# Mutations in an antibody Fv modelled against a Nocardioides DUF4259 domain-containing protein

Target sequence: MSVWGTGAFENDEAAAWCDELDDHADPGDFAVRTLRTGDTPGRVVAAASWLAAGVPGVAEPVDGPSTPPITPDAETADAAVEALGAVLTDEPWFGQWADPAERAAARAYVRSVIETWETTIG

Starting Fv: VH: EVQLVESGGGLVQPGGSLRLSCAASGYTFSSGRINWVRQAPGKGLEWVGRINAKFELKQYSGKFKGRFTISADTSKNTAYLQMNSLRAEDTAVYYCARKYHIGNTVKDVWGQGTLVTVSS VL: DIQMTQSPSSLSASVGDRVTITCRSSQSKNEGINISFLEWYQQKPGKAPKLLIYKENKLQSGVPSRFSGSGSGTDFTLTISSLQPEDFATYYCFQIEPHGATFGQGTKVEIK

Backbone model:
Amino acid sequence: MSVWGTGAFENDEAAAWCDELDDHADPGDFAVRTLRTGDTPGRVVAAASWLAAGVPGVAEPVDGPSTPPITPDAETADAAVEALGAVLTDEPWFGQWADPAERAAARAYVRSVIETWETTIG
Amino acid sequence: EVQLVESGGGLVQPGGSLRLSCAASGYTFSSGRINWVRQAPGKGLEWVGRINAKFELKQYSGKFKGRFTISADTSKNTAYLQMNSLRAEDTAVYYCARKYHIGNTVKDVWGQGTLVTVSS
Amino acid sequence: DIQMTQSPSSLSASVGDRVTITCRSSQSKNEGINISFLEWYQQKPGKAPKLLIYKENKLQSGVPSRFSGSGSGTDFTLTISSLQPEDFATYYCFQIEPHGATFGQGTKVEIK
Repeated sequence: MSVWGTGAFENDEAAAWCDELDDHADPGDFAVRTLRTGDTPGRVVAAASWLAAGVPGVAEPVDGPSTPPITPDAETADAAVEALGAVLTDEPWFGQWADPAERAAARAYVRSVIETWETTIG
Repeated sequence: EVQLVESGGGLVQPGGSLRLSCAASGYTFSSGRINWVRQAPGKGLEWVGRINAKFELKQYSGKFKGRFTISADTSKNTAYLQMNSLRAEDTAVYYCARKYHIGNTVKDVWGQGTLVTVSS
Repeated sequence: DIQMTQSPSSLSASVGDRVTITCRSSQSKNEGINISFLEWYQQKPGKAPKLLIYKENKLQSGVPSRFSGSGSGTDFTLTISSLQPEDFATYYCFQIEPHGATFGQGTKVEIK
């Protein structure tokens, strides 16, 4: 598994997820299932970030899928926070960034997506 | 019924320290964020900071960086605001506040506030 | 930190008047997902603030429909379509982001 940055779509898991999303007949449902099934960390972060870009009031779209984000359901925030919380405990995932500064940035990015979802609910 | 109750306010000398508590009842303190907000007498509202207790994520207004620390104890359903190196301008009523959802309904909960007076 | 400029600082109006309060935020530079929500609060003397509007334009439960919010980006407006005696209060905008939040300076509304 390769990583080339600390953002949501700068790793092989996310890239594969984007391709699957772009081919899916129901991309919103696919993204929510990614969160609910406890998928691998790169896929969870990609799904949570893509769905967050569909929240009304988002200033800019994120890089990644060609498919435009959809407005997420009210229940999506809880699923995202739970799934992202599990990513924070996945030490092997963060170990892919050899540089300690990049590893810290990768963790900070996941925390920022959690706070993004928390901001949508309060 | 969800309630927030602040406590720990009082009179303190400049340079002193004080810890405020925000005790929650009627729900578990496990998710979401608690905000600290202050209001000096006759002045406007000022956001101090907040904590996401479950993940121990904290943010502060730049005005208070380094002097104020927010923490939480989820086992006690309580958030804390530790204030150090207090100054006269820190005299204010301090509130804790939280929004949360029940289905599509938003709940907005504020405590009654606790007064901190910093005076010689 | 985001700067919030609220105007006017105070106003006087008669019962039945249409009242408009504006709030402007400075833009903040952010990497990743940019999300920001604007809320409006009412505060009466000796009381904690009360949420009126969340997510720019959504009316909080129990708040009269004469209150409405509008705007996007950096410019936001609270409107009271027909001012009532109980609307005497100070109003604040509040911007919430993943990395922090900021209140406006407040607008005191006095009823003649």

The site comprised the target's C-terminal helix, including E115, E118 and T119, and two flanking surfaces. The heavy chain reached toward the helix bearing V81 and G85, while light CDR-L1 lay against S49, A52 and the loop around V58.

No binding was measured; all structures and outcomes were computed predictions. Numbering is sequential along each chain, rather than by an antibody scheme. Binder residues are labelled heavy or light, and unlabelled residues belong to the target. Each mutant was built on and compared with the baseline, the best design up to that point.

## Heavy R33Y/K54G, light I33V/N34D

Heavy R33, in CDR-H1, formed a salt bridge with E115, lay against E118 and hydrogen-bonded to T119. Heavy K54 had no consistent contact. Light I33 rested on S49, A52 and V62, and light N34 grazed G57–A59.

With these mutations, the binder was predicted to bind the target far less readily. No reliable pose emerged. Losing the salt bridge was a plausible cause, but the mutations could not be separated.

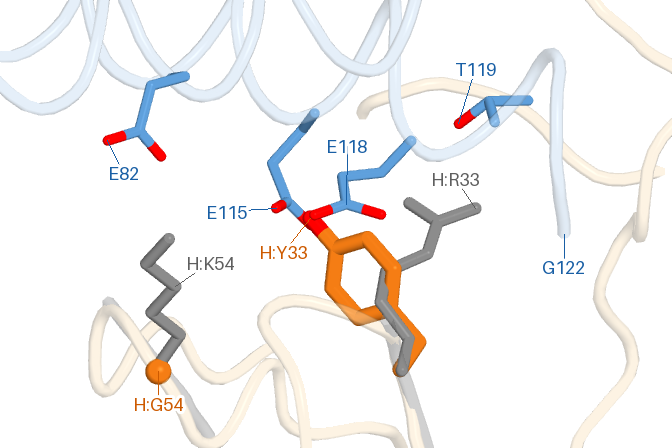
Heavy R33Y/K54G (old side chains gray, new orange) superimposed on the baseline pose near target E82, E115, E118 and T119 (blue). These views use one predicted model apiece and draw its polar contacts as dashes; the description keeps to bonds found in a majority of the models.

## Light P98Y

Light P98, in CDR-L3, sat against E115 and T116. Against the target, the tyrosine mutant was predicted to perform far worse than the baseline.

The tyrosine kept both contacts and reached S112. Around E115, however, hydrogen bonds from heavy N52 and Q59 disappeared, while heavy R50 gained a salt bridge. The bulky ring probably disturbed this polar cluster, and removing proline may also have loosened the loop.

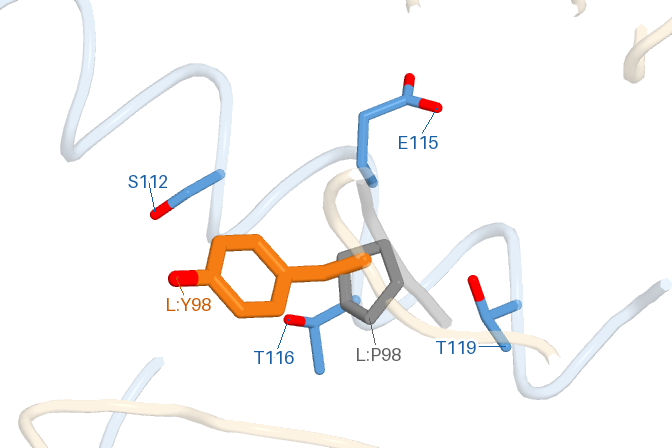
Light P98Y beside target S112, E115, T116 and T119.

## Light F37W

Light F37, in CDR-L1, lay across T119 and T120. The tryptophan mutant appeared in the prediction to bind less strongly than the baseline.

Tryptophan hydrogen-bonded to the T119 backbone but left T120, and the pose shifted. Heavy R33 no longer packed against T119, and heavy N52 lost its bond to E115. The fused ring was probably too large to fit without displacing the binder.

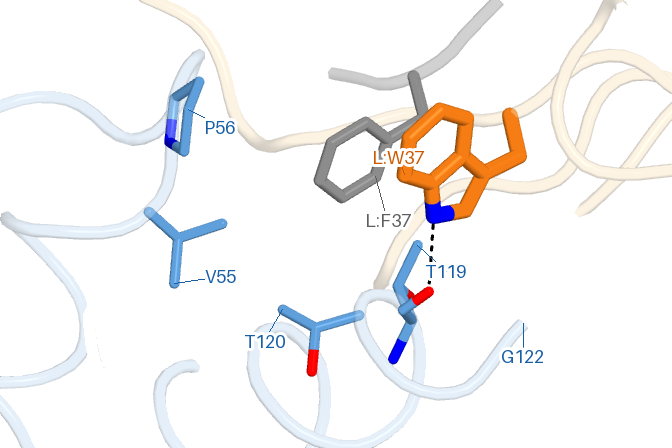
Light F37W with target V55, P56, T119 and T120.

## Heavy R33T/K99R/H101R, light N34S

Heavy R33 paired with E115, and light N34 skimmed the target loop. In CDR-H3, heavy K99 touched G122 and heavy H101 hydrogen-bonded to the I121 backbone.

Once mutated, the binder was expected to engage the target far less readily, and it had no dependable pose. Threonine could not reproduce arginine's reach or charge, although this combination did not establish which mutation was responsible.

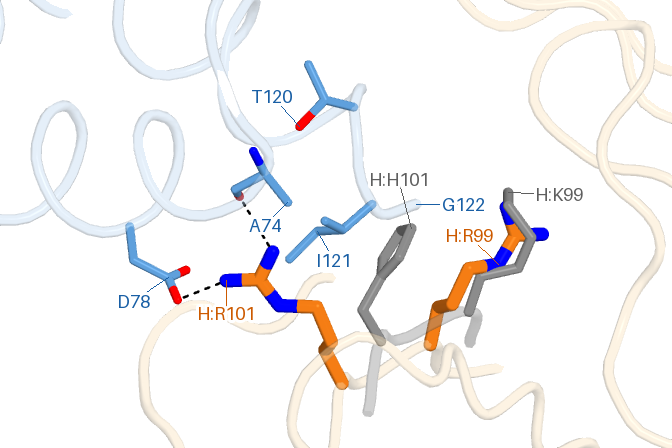
Heavy K99R/H101R near target D78, T120, I121 and G122.

## Heavy R33S

This mutation changed only the arginine spanning E115, E118 and T119. The mutant's modelled performance fell far below that of the baseline.

The complex could not be placed with confidence. Serine is short and neutral, so the result suggested that the arginine's salt bridge and packing anchored the interface.

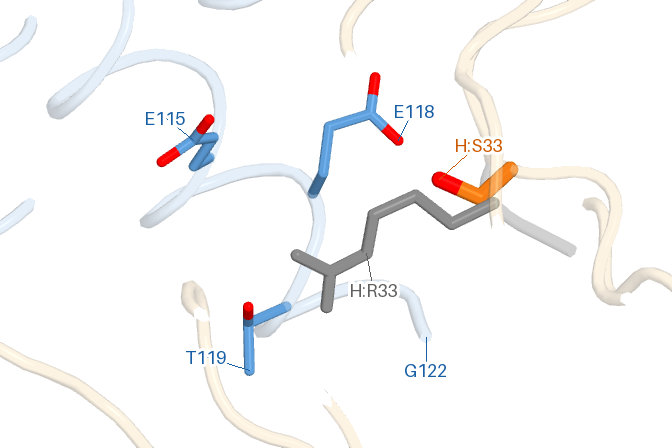
Heavy R33S opposite target E115, E118 and T119.

## Light F37Y

Here the phenylalanine resting on T119 and T120 acquired a hydroxyl group. The mutant was predicted to bind more strongly than the baseline and became the new baseline.

Tyrosine retained both contacts, while heavy Q59 lost its hydrogen bond to E115, so the contacts did not explain the gain. Unlike tryptophan, tyrosine preserved the single-ring shape, and its hydroxyl may have suited the polar surroundings.

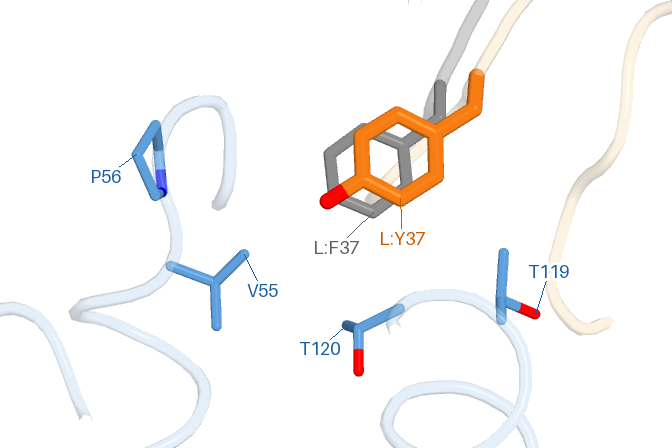
Light F37Y with target V55, P56, T119 and T120.

## Heavy K99E

In the new baseline, heavy K99 only brushed I121 and G122. With glutamate there, the binder was predicted to bind far less readily.

No reliable pose was obtained. The target is acidic, and G122 ends the modelled chain, so a negative charge was probably repelled even where direct contact was slight.

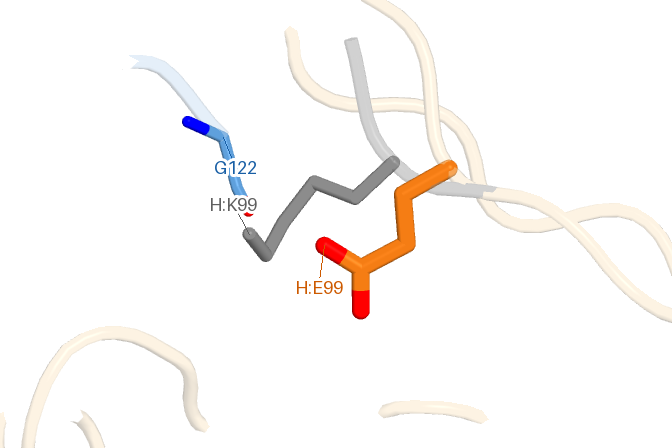
Heavy K99E near target G122.

## Heavy R33S/N52F, light N34H/I35L

Heavy R33 bridged to E115, and heavy N52, in CDR-H2, hydrogen-bonded to E115 and E118. Light N34 lay at the edge of the target loop, while light I35 touched V55, V58 and T119.

The mutant's computed performance was far worse than the baseline's, and its placement was uncertain. Phenylalanine could not supply asparagine's side-chain hydrogen bonds, but heavy R33S had been damaging alone and could account for the result.

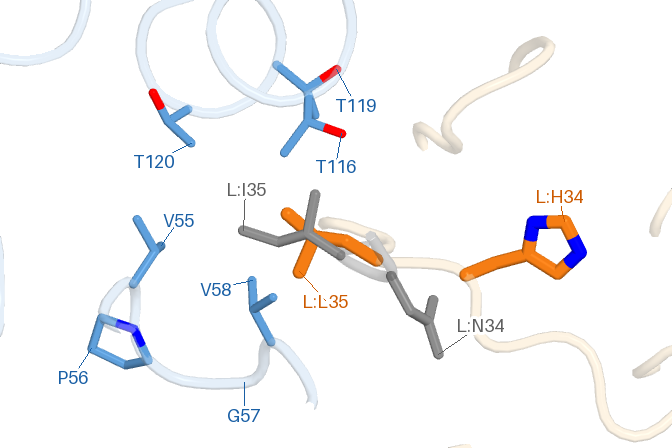
Light N34H/I35L overlaid on the baseline pose beside target V55–V58, T116 and T119.

## Heavy R33S/R50K/F55Y, light I35V

Heavy R33 paired with E115, which heavy R50 touched only lightly. Heavy F55 covered V81, G85 and I114, and light I35 sat between the target loop and T119.

Modelling suggested that this mutant bound far less strongly than the baseline. It yielded no credible pose. Loss of heavy R33 likely masked any effect of the other, conservative mutations.

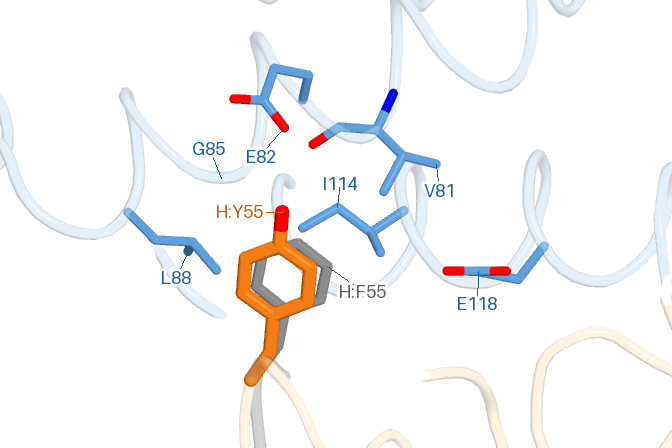
Heavy F55Y overlaid on the baseline pose near target V81, G85, L88 and I114.

## Light I35P

Light I35 contacted V55 and V58 in the loop and T119 in the helix. Carrying proline instead, the binder was expected to bind far less readily.

Proline touched V58 and T116 but neither V55 nor T119. Despite new hydrogen bonds elsewhere, heavy N52 lost E115 and heavy F55 lost I114. The shorter side chain and constrained backbone may have reshaped CDR-L1 and unsettled the wider interface.

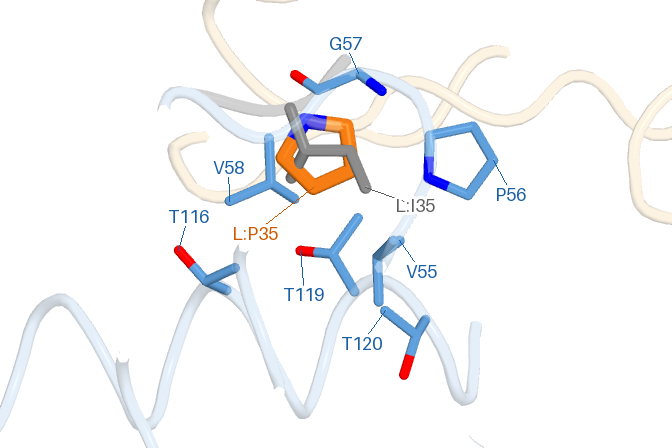
Light I35P among target V55–V58, T116, T119 and T120.

## Light I33V

In this baseline, light I33 nestled among S49, A52, V58, V113 and T116. The valine mutant was predicted to perform worse against the target.

Valine made no persistent contact, and the same heavy-chain contacts were lost as with light I35P. Although only one methylene smaller, it apparently fitted this largely nonpolar recess less well.

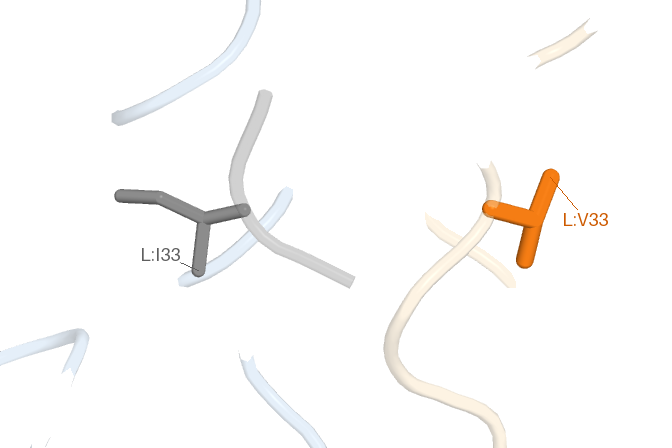
Light I33V, with the baseline binder superimposed on the mutant pose and no target residue near enough to draw.

## Heavy R33S/L57I/K99S, light N34S

Heavy R33 engaged E115, and heavy L57, in CDR-H2, lay along R111, I114 and E115. Heavy K99 and light N34 made only glancing contacts, with the C-terminus and the loop respectively.

Predicted binding was far weaker than for the baseline, and no trustworthy pose was found. Two positive charges had been removed opposite an acidic surface, though heavy R33S alone could explain the decline.

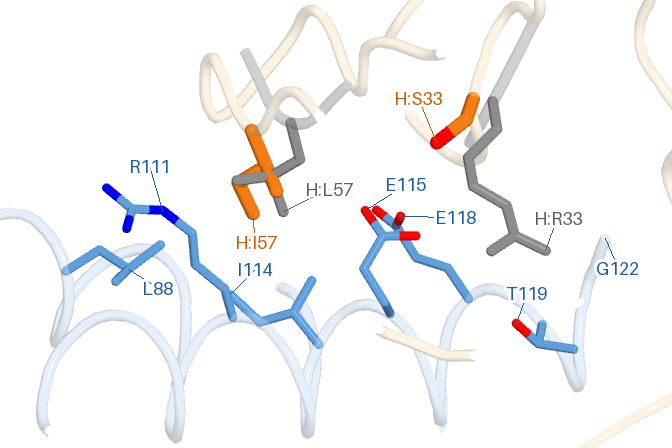
Heavy R33S/L57I facing target R111, I114, E115, E118 and T119.

## Heavy S31T/R33T/H101F, light I96L

Heavy S31 had no regular contact, heavy R33 bridged to E115, and heavy H101 bonded to the I121 backbone. Light I96, in CDR-L3, just reached T119.

With these mutations, the binder was predicted to associate far less readily, and its pose was unresolved. Loss of the arginine was again the likeliest cause, perhaps compounded by phenylalanine's inability to replace histidine's hydrogen bond.

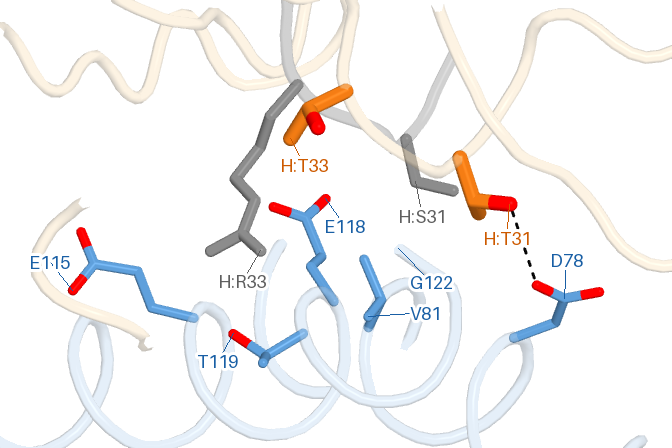
Heavy S31T/R33T near target D78, V81, E115, E118 and T119.

## Heavy L57I/K99R/H101R, light N34S

Heavy L57 rested on R111, I114 and E115, heavy K99 brushed I121 and G122, and heavy H101 bonded to the I121 backbone. Light N34 grazed G57–A59.

Against the target, this mutant was predicted to perform better than the baseline, which it replaced. Heavy I57 and R101 preserved their predecessors' contacts, heavy R99 hydrogen-bonded to the G122 backbone, and light S34 formed a backbone-to-backbone hydrogen bond with A59. Heavy F55 also reached L88, and light I35 exchanged V55 for G57.

Arginines plausibly suited the exposed carbonyls at the helix end, but no single mutation could be credited. Each had appeared in an unfavorable mutant lacking heavy R33, suggesting that the arginine's loss had dominated those results.

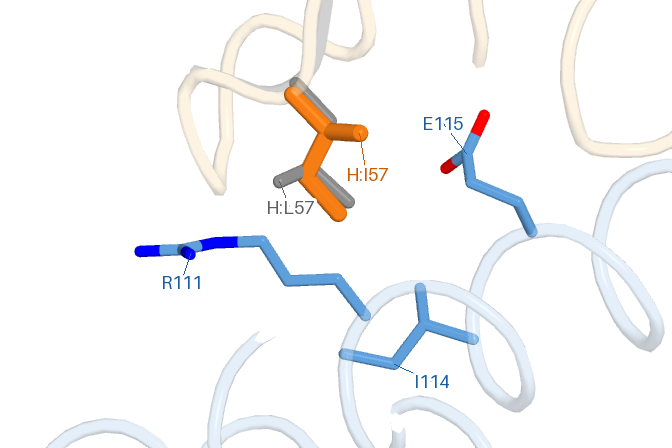
Heavy L57I against target R111, I114 and E115.

## Heavy R33N

Heavy R33 now bonded to the E115 backbone in addition to its salt bridge and its contacts with E118 and T119. The asparagine mutant appeared in the model to bind far less strongly than the baseline.

Asparagine retained only a hydrogen bond to E115. Light I33 lost its backbone bond to T116, and light Y37 lost T120. A short, neutral donor apparently could not replace arginine's charge and length.

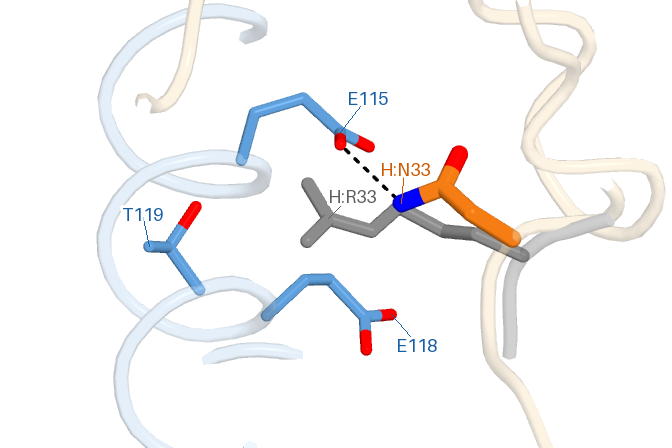
Heavy R33N opposite target E115, E118 and T119.

## Light I33L

Light I33 touched S49 and T116, and its backbone hydrogen-bonded to T116. With leucine there, the binder was predicted to bind less readily.

Leucine contacted S49 and V58 but lost T116 entirely. Because both smaller valine and equally sized leucine fell short, the site seemed to favor isoleucine's particular length and branching.

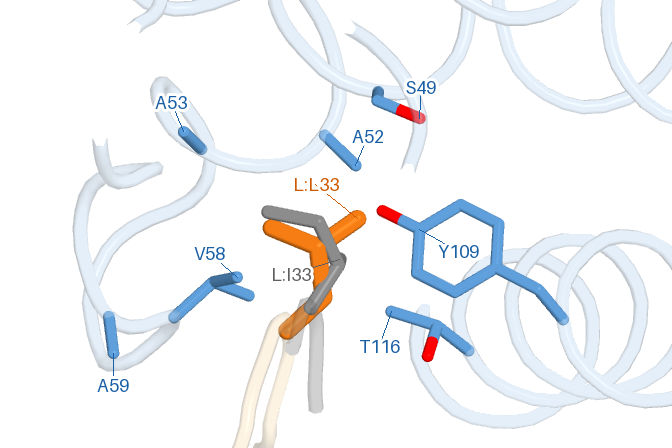
Light I33L near target S49, A52, V58 and T116.

## Final design

The best design carried heavy L57I/K99R/H101R and light N34S/F37Y. It had a confidently modelled interface and was predicted to bind far better than the starting Fv.

Final Fv: VH: EVQLVESGGGLVQPGGSLRLSCAASGYTFSSGRINWVRQAPGKGLEWVGRINAKFEIKQYSGKFKGRFTISADTSKNTAYLQMNSLRAEDTAVYYCARRYRIGNTVKDVWGQGTLVTVSS VL: DIQMTQSPSSLSASVGDRVTITCRSSQSKNEGISISYLEWYQQKPGKAPKLLIYKENKLQSGVPSRFSGSGSGTDFTLTISSLQPEDFATYYCFQIEPHGATFGQGTKVEIK

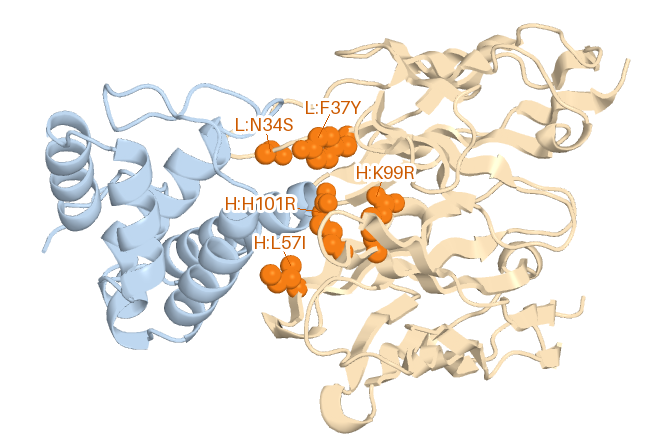
The final complex, with the target in pale blue, the binder in pale orange and side chains differing from the start as orange spheres.

## What the predictions favored at this site

The predictions favored long, positively charged side chains facing the acidic C-terminal helix. Heavy R33 was central, spanning E115, E118 and T119, and every mutant lacking it fared far worse. Heavy N52 supplied neighboring hydrogen bonds, and heavy R99 and R101 met the backbone at the helix end, a site that could differ if the natural protein continues past G122. Heavy K54 paired with E82 and light K55 bonded to the T120 backbone, though neither was tested alone.

Around this polar core, the models favored closely fitting side chains: isoleucines at light 33 and 35, tyrosine at light 37 and compact proline at light 98. Heavy F55 and I57 covered the nonpolar surface around I114, although their individual contributions were not isolated.

The predictions disfavored shortening or neutralizing heavy R33, placing an acid at heavy 99, introducing bulky rings such as tryptophan at light 37 or tyrosine at light 98, and putting proline at light 35 or valine or leucine at light 33. New contacts were of little predicted value when they came at the expense of the existing network around E115.